An antibody Fv against an alphaproteobacterial endonuclease domain-containing protein

The surface covered by this antibody comprised helices bearing both acidic and hydrophobic side chains, a neighbouring strand and a proline-rich loop. It belonged to an endonuclease domain-containing protein from Alphaproteobacteria. Every structure and effect on binding described here came from computation rather than experiment.

Target sequence: MTPQEVELWVQLKYLNRHGHHFRRQVAIDGYIVDFAEFGQKLIIEVDGSQHGFAKGEASDRIRDAYFFEAGFRVLRFWNNEVDRNMDGVFDTVLAALPPSGAPGSRPGSPPSPQRGKD

Starting design: VH: QVQLVQSGAEVKKPGASVKVSCKASGYTITDYYMHWVRQAPGQGLEWMGYIRFYLGTAKYHQNFKDRVTMTRDTSISTAYMELSRLRSDDTAVYYCARSLERRNPFYGMAYWGQGTTVTVSS VL: DIVMSQSPSSLSASVGDRVTITCKSSQSIYFYNFGKNLLAWYQQKPGKSPKLLIYWASTRASGVPDRFSGSGSGTDFTLTISSLQPEDFATYYCQQGFNGYTFGQGTKLEIK

Modelled complex:
């Protein structure tokens, strides 16, 4: 949706060619998350500019704690990190995943998500 | 114990290419990135790029992107850096260096090869 | 590219002195996801490979004596050696790990 989300989605689609299953705009238990990979219970959120977002940070921590209790890991990046450091964002996502030729432990059953776009 | 052992010194003429190898041991090589850094005589350190062993993809500094190729062979735990169209100012020590953490963007380059001297002279 | 500017380019000091080396980035190198400034400090002696001293601006690498400390945030960073030892005479480099992994130009620390 945002330009940064579009750019990150290109990178996540590349990982899908390497055995991962990222989806965008995913509904999970009444929340809409930017990206999710249910096999690894991984959520990725791209937030607005780091300038003036102290309130958003507190709200994001409440939401992140909820997903943590539901068994998800949440990676959160600011828009300017995507714009200025896509390689670092991508590498952080990659570090959260098993190698494609040796999948990690199978996760437990995910919550019943509503499908996002794709 | 992590070790990075590089190929030996090279002497090249301008216009040639050089390919430096870096053999890694003591860790799971596909879990880490390999950086390449060079240092001209009496000069500072210059980052050239890295290769992601897992994906085989590389990122290059803009100053080198049209002359450098970084590859790896996971079967022999070896990274390669090839620099083409050599000039006299490419004379330097070339290092491979492993990131501190598994596929992590938060780098210290914690483990360094011994360096490979490349001399470009006519 | 993010430019890293070190100051001074060289300095002379005596054993036991407190030494401060600064490094300034042309833009912020703070990574929100980890809450860290992606700055490293290295020591290099003639003919040797660099040695990692500090990462994340202030975290000492394993085996590094506690007389070495790093500080700073945003764009302004400092390496401090609280009491110089004979083995500390070397060249020191900062490096940003945010994007492009650029090094500062180095600071040569010489014995007075």
């Amino acid at each position: 949706m945002t330009p940064q989300e579009v750019e990150l989605w290109v990178q996540l689609k590349y990982l899908n060619r390497h055995g991962h299953h990222f989806r965008r705009q995913v509904a999970i238990d009444g929340y809409i998350v930017d990206f999710a990979e249910f096999g690894q219970k991984l959520i990725i959120e791209v937030d607005g500019s780091q300038h003036g977002f102290a309130k958003g940070e507190a709200s994001d921590r409440i939401r992140d704690a909820y997903f943590f209790e539901a068994g998800f890991r949440v990676l959160r990046f600011w828009n300017n990190e995507v714009d200025r450091n896509m390689d670092g964002v991508f590498d952080t996502v990659l570090a959260a995943l098993p190698p494609s030729g040796a999948p990690g432990s199978r996760p437990g059953s995910p919550p019943s998500p509503q499908r996002g776009k794709d | 114990q992590v070790q990075l052992v590089q190929s030996g010194a090279e002497v090249k003429k301008p216009g040639a290419s050089v390919k430096v190898s870096c053999k890694a041991s003591g860790y799971t090589i596909t879990d880490y990135y390999m950086h390449w850094v060079r240092q001209a005589p009496g000069q500072g350190l210059e980052w050239m790029g890295y290769i992601r062993f897992y994906l085989g993809t590389a990122k290059y500094h803009q100053n080198f992107k049209d002359r450098v190729t970084m590859t790896r062979d996971t079967s022999i735990s070896t990274a390669y850096m090839e620099l083409s169209r050599l000039r006299s100012d490419d004379t330097a020590v070339y290092y491979c260096a492993r990131s501190l953490e598994r596929r992590n963007p938060f780098y210290g380059m914690a483990y360094w090869g011994q360096g490979t001297t490349v001399t470009v002279s006519s | 590219d993010i430019v890293m500017s070190q100051s001074p380019s060289s300095l002379s000091a005596s054993v036991g002195d407190r030494v401060t080396i600064t490094c300034k980035s042309s833009q912020s190198i703070y990574f929100y996801n980890f809450g860290k400034n992606l700055l490293a400090w290295y020591q290099q002696k003639p003919g040797k490979s660099p040695k990692l001293l500090i990462y994340w601006a202030s975290t000492r690498a394993s085996g590094v004596p506690d007389r070495f400390s790093g500080s700073g945030s945003g764009t302004d960073f400092t390496l401090t050696i609280s009491s110089l030892q004979p083995e500390d005479f070397a060249t020191y480099y900062c490096q940003q790990g945010f994007n492009g992994y650029t090094f500062g130009q180095g600071t040569k620390l010489e014995i007075k």

Binder residues carry the prefix HC (heavy chain) or LC (light chain), and unprefixed residues are the target's. Numbering runs sequentially along each chain.

In the starting model, HC Y33, HC Y50 and HC R52 converged on D91, while HC L55 lay against Y14, H18, F90 and L94. The third heavy-chain loop met the backbone around L94 to L97, and the light chain covered parts of the stretch from R76 to V89. Each variant was made from and compared with the parent, the best design at that point.

Variant 1. HC Y54G/L55F/R102Q/Y107Q was predicted to be severely damaging. In the parent, HC Y54 touched L94 and S100, HC L55 occupied a largely hydrophobic patch, and HC R102 hydrogen-bonded to the backbone of A95 and L97. The variant could not be placed reliably, so the cause remained unresolved.

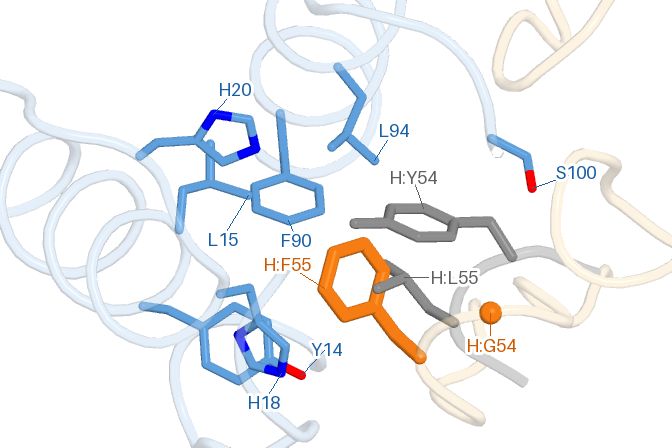
HC L55F/Y54G near Y14, H18, F90 and L94, with old side chains gray, new ones orange and target residues blue. Here and below, any dashes link polar atoms that lie close in one sampled model; a bond that most other predictions lack is treated as absent in the text.

Variant 2. HC P105D decreased predicted affinity. Proline had rested against D91, whereas aspartate found no lasting contact. A carboxylate probably suited this acidic neighbourhood poorly, and losing proline may also have loosened the loop.

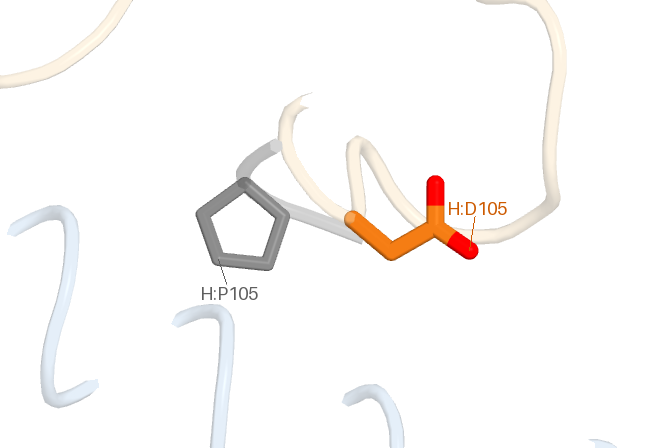
HC P105D, with the parent superimposed on the variant's pose.

Variant 3. HC R52K/T57R/P105N with LC F98S underperformed in silico. HC K52 kept the salt bridge to D91 but not to D87, which arginine's broader head had also engaged. HC N105 only grazed D91, and LC S98 gave up packing against R84 and N85. New contacts from HC R57 to Q11, Y14 and F90 did not compensate in the shifted complex.

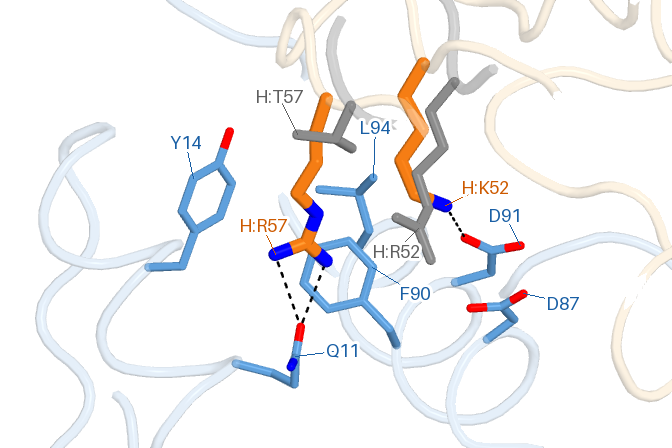
HC R52K/T57R with Q11, Y14, D87, F90 and D91.

Variant 4. HC L55Q was predicted to impair binding severely, and no dependable binding geometry emerged. Leucine had nestled among Y14, H18, F90 and L94. Because this mutation stood alone, it suggested that the patch needed a nonpolar partner and accommodated an amide poorly.

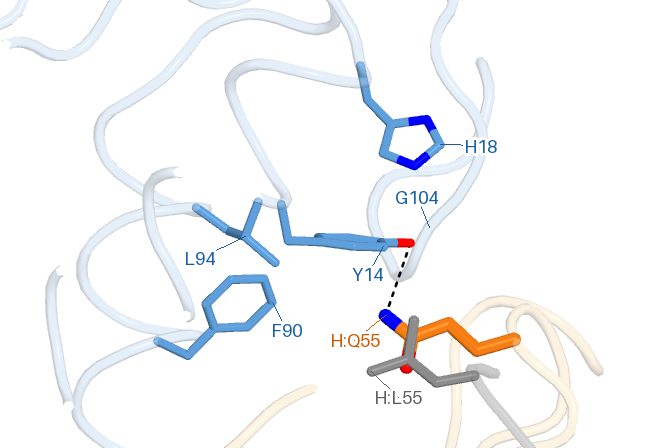
HC L55Q beside Y14, H18, F90 and L94.

Variant 5. With HC Y50R and LC F31V/Y32D/F98L, predicted affinity fell sharply. The rings of LC F31 and LC Y32 had covered R76, F77, W78, E81 and V89, but their replacements scarcely reached the target, and LC D32 may have been repelled by E81. The binder shifted, with HC R50 trading a hydrogen bond to D91 for a salt bridge to D87.

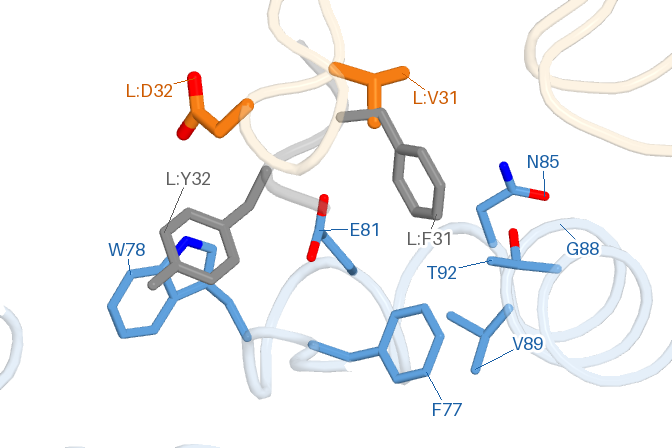
LC Y32D/F31V near F77, W78, E81 and V89.

Variant 6. HC D31N/Y50W with LC S28P/N33D was predicted to be highly damaging. The parent's hydrogen bonds included HC Y50 to D91, the LC S28 backbone to R84, and LC N33 to the R76 backbone. Any might have suffered, but the model was too uncertain to show which.

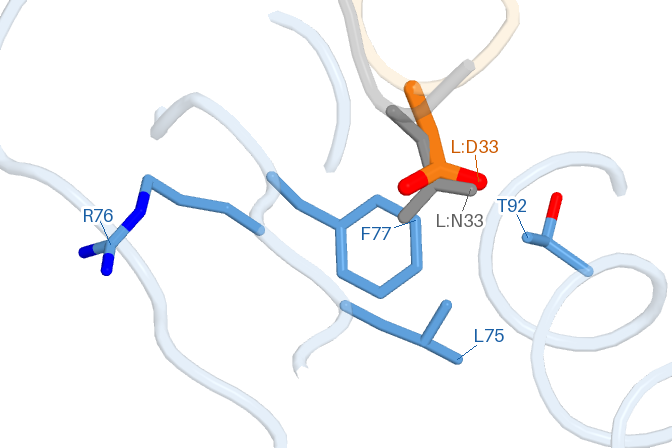
LC N33D beside L75, R76, F77 and T92.

Variant 7. HC L55P/R103G with LC F31N/F98Y lowered predicted affinity. HC P55 retained Y14 and H18 but lost F90 and L94, while HC G103 lacked arginine's hydrogen bonds to the backbone of L94 and L97. These losses apparently outweighed new bonds from LC N31 to T92 and LC Y98 to E81 in the repositioned binder.

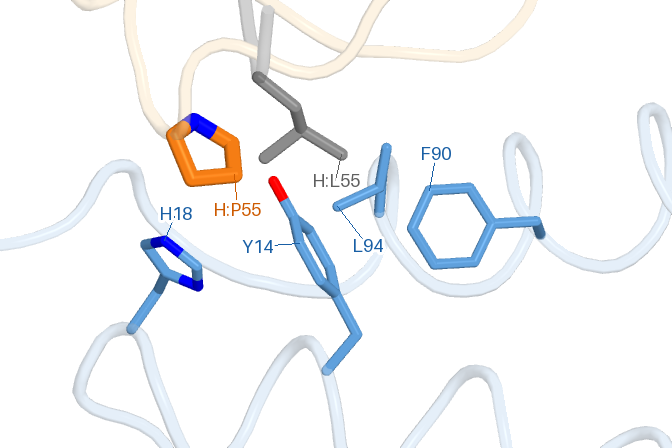
HC L55P with Y14, H18, F90 and L94.

Variant 8. HC R103V was predicted to impair binding. Arginine had packed against L94 and A95 and bonded to the backbone where their helix ended. Valine merely brushed D91, and the binder moved. Helix ends expose carbonyl groups, which a short hydrocarbon side chain presumably left unsatisfied, although HC R102 took over the bond to L94.

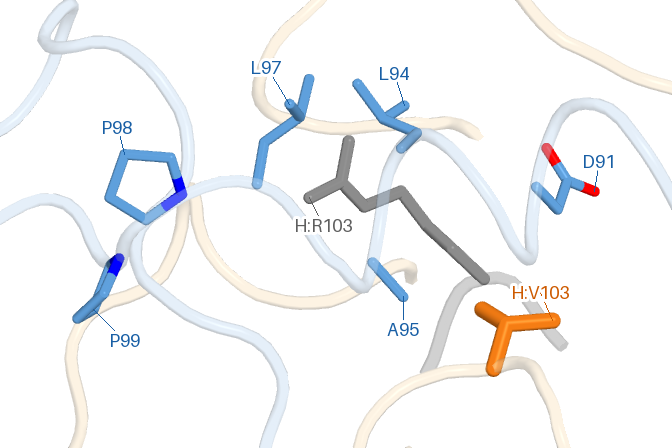
HC R103V near D91, L94, A95 and L97.

Variant 9. HC Y54L underperformed the parent in silico. Packing moved from L94 and S100 to P99, A102 and P103. This proline-rich stretch may have offered less stable support than the helix that tyrosine had reached.

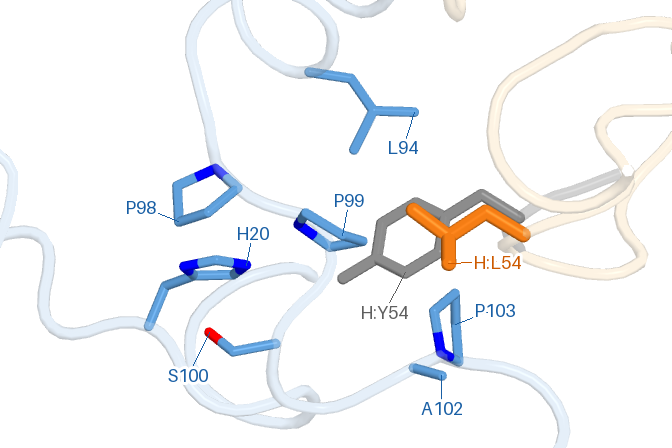
HC Y54L with L94, P99, S100, A102 and P103.

Variant 10. HC R103Q increased predicted affinity and was carried forward. Glutamine preserved the hydrogen bond to the L94 backbone, and its own backbone bonded to that of A95. Nearby, HC N104 settled against A95 and HC F106 against D91 and T92. A smaller hydrogen-bond donor may have let the loop sit closer, offsetting losses that included the salt bridge from HC K59 to D87.

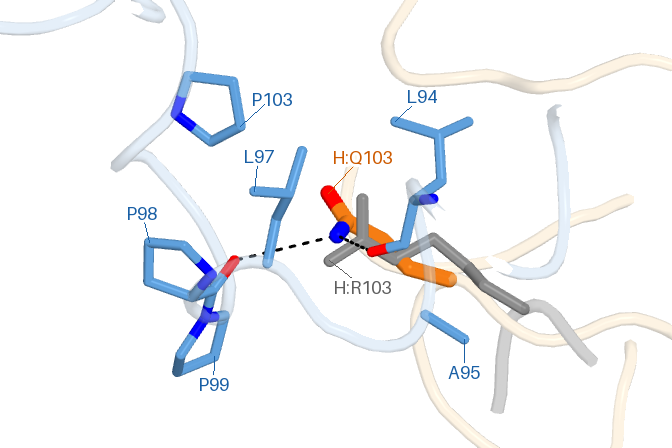
HC R103Q beside L94, A95, L97 and P98.

Variant 11. HC D31I/Q103F/N104W/F106Q greatly decreased predicted affinity. HC F103 touched A95 but made none of glutamine's hydrogen bonds. In a shifted pose, HC W104 took over the G88, D91 and T92 surface previously held by HC F106, and HC I31 met P99. The new hydrophobic contacts seemed a poor substitute for the loop's earlier fit.

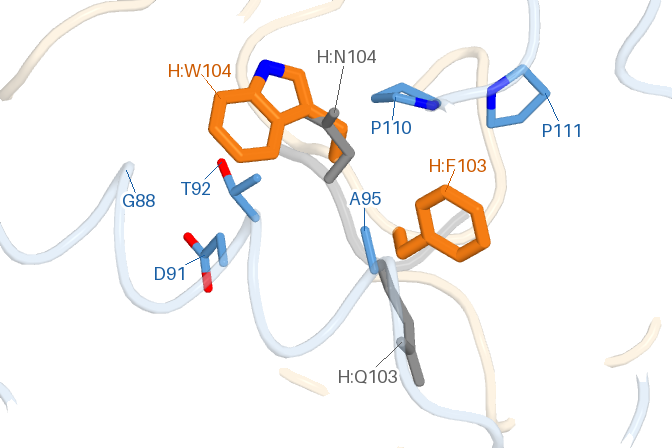
HC Q103F/N104W near G88, D91, T92 and A95, with the parent superimposed on the variant's pose.

Variant 12. HC R102Q/Y107K with LC F31Y/F98Y was predicted to be advantageous and became the parent. LC F98 had by now only skimmed N85; as the pose adjusted, tyrosine hydrogen-bonded to E81 and N85 and packed against N85 and G88. LC Y31 added a bond to T92. HC Q102 loosened contact with P99, and HC K107, like its predecessor, had no steady partner. The added hydroxyls offered a plausible explanation, though no mutation was tested alone.

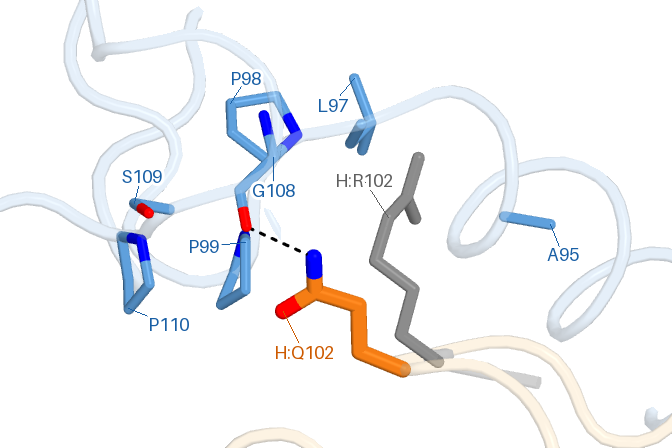
HC R102Q near A95, L97, P98 and P99.

Variant 13. LC Y31T was predicted to be tolerated, without a gain, and was not retained. Threonine lost T92, while a shift let HC Y54 bond to the H18 backbone and altered how LC Y98 met N85. The tyrosine's bond to T92 therefore appeared dispensable or readily compensated.

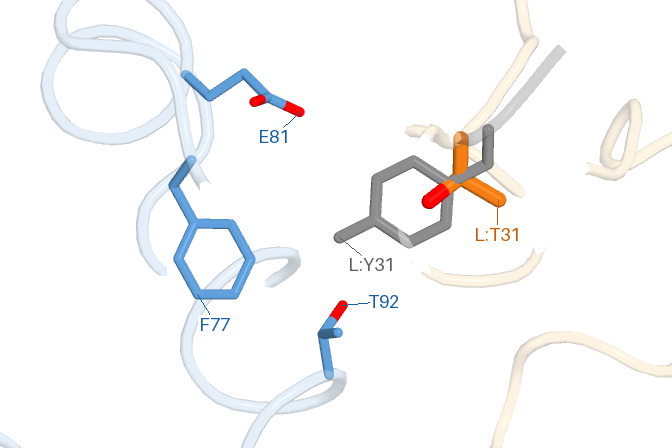
LC Y31T with F77, E81 and T92.

Variant 14. HC I29F/Y54A/Q103R with LC G97S left predicted affinity about unchanged, and the parent stood. HC A54 lost H18, but HC L55 regained L94. HC R103 kept hydrogen bonds to the backbone of L94 and P98, consistent with either arginine or glutamine serving as donor. Neither HC F29 nor LC S97 steadily engaged the target.

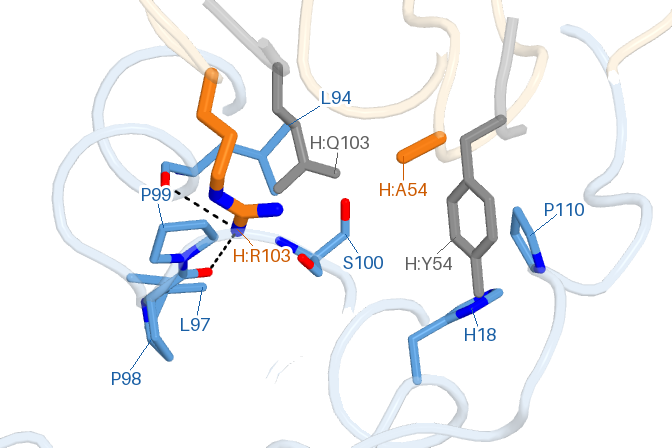
HC Q103R/Y54A with H18, L94, P98 and P99.

Variant 15. HC R52G/Q103W with LC Y31H/Y32P underperformed by a wide margin in silico. It removed the arginine bridging D87 and D91, the glutamine at the helix end, and the LC Y32 ring lying across R76, W78 and E81. Without a trustworthy model of the complex, their contributions could not be assessed.

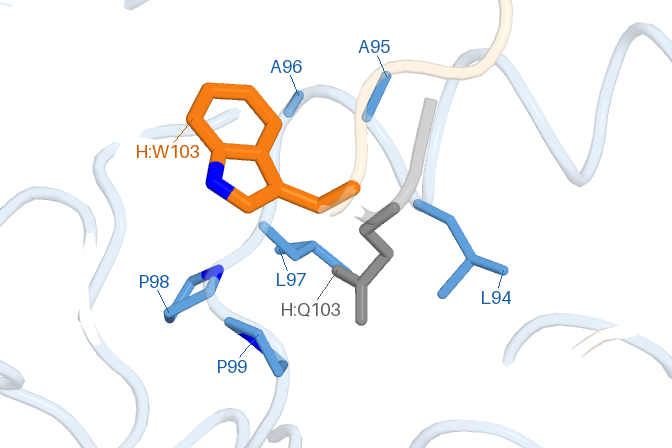
HC Q103W near L94, A95, L97 and P98, with the variant superimposed on the parent's pose.

Variant 16. HC Y33F/Y54M with LC Y31I/N33D was predicted to impair binding greatly. HC F33 still touched D91 but lacked the hydroxyl that had bonded to it. HC M54 exchanged H18 for S100, LC I31 hardly reached T92, and LC Y98 lost N85. LC D33 kept its contacts but introduced charge beside the strand. Poorly compensated carboxylates, D91 and LC D33, may have contributed.

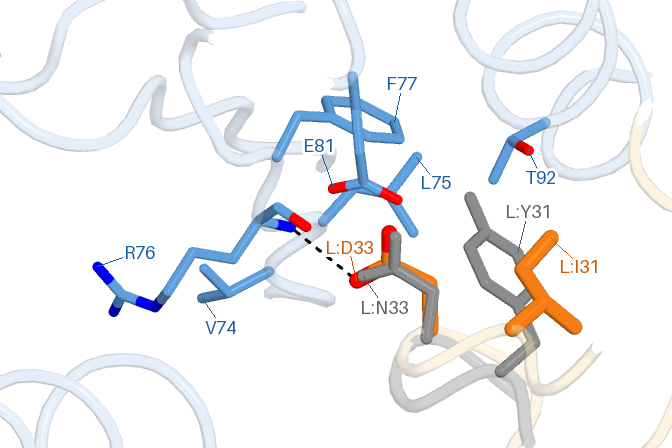
LC N33D/Y31I beside L75, R76, F77 and T92.

Variant 17. HC Y50R/L55I with LC F34Y/N99R was predicted to be damaging. HC I55 and LC R99 preserved their predecessors' contacts, while LC Y34 left T92 as the binder shifted. HC R50 again paired with D87 at the expense of D91, hinting that tyrosine's hydrogen bond was preferable, although this mutation was never isolated.

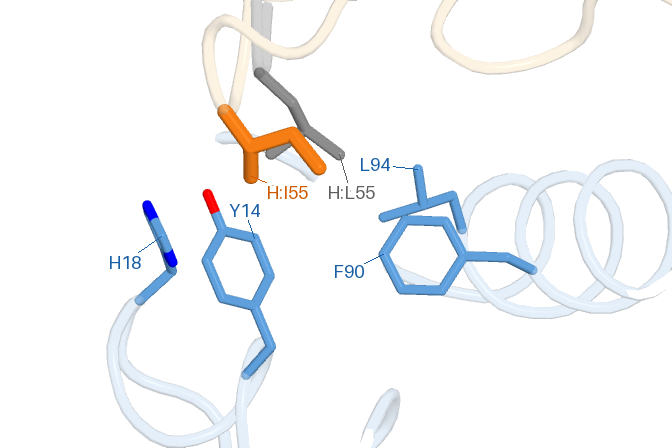
HC L55I among Y14, H18, F90 and L94.

The best design was variant 12, which carried HC R102Q/R103Q/Y107K and LC F31Y/F98Y. It far outperformed the starting design in silico, and its interface was modelled with confidence.

Final design: VH: QVQLVQSGAEVKKPGASVKVSCKASGYTITDYYMHWVRQAPGQGLEWMGYIRFYLGTAKYHQNFKDRVTMTRDTSISTAYMELSRLRSDDTAVYYCARSLEQQNPFKGMAYWGQGTTVTVSS VL: DIVMSQSPSSLSASVGDRVTITCKSSQSIYYYNFGKNLLAWYQQKPGKSPKLLIYWASTRASGVPDRFSGSGSGTDFTLTISSLQPEDFATYYCQQGYNGYTFGQGTKLEIK

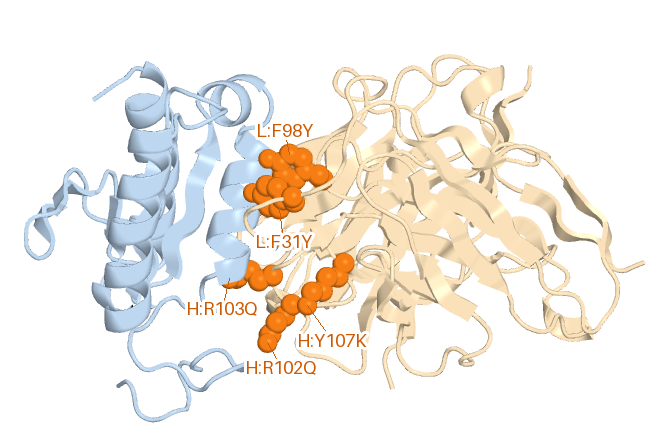
The final complex, with the target pale blue, the binder pale orange and side chains differing from the start as orange spheres.

Overall, the predictions favored a nonpolar side chain such as leucine at HC 55, facing Y14, H18 and F90, and a flexible hydrogen-bond donor, particularly glutamine, at HC 103 for the helix end. Single mutations also favored proline over aspartate at HC 105 and tyrosine over leucine at HC 54, although alanine there was tolerated in combination.

Combined mutations pointed less directly to hydroxyls at HC Y33 and HC Y50 and positive charge at HC R52 around D91, an aromatic ring at HC 106, and tyrosines at LC 32 and LC 98 near E81 and N85. LC 31 was more permissive. The predictions disfavored a polar amide at HC 55, hydrophobic replacements at HC 103, and variants introducing aspartate at HC 105, LC 32 or LC 33.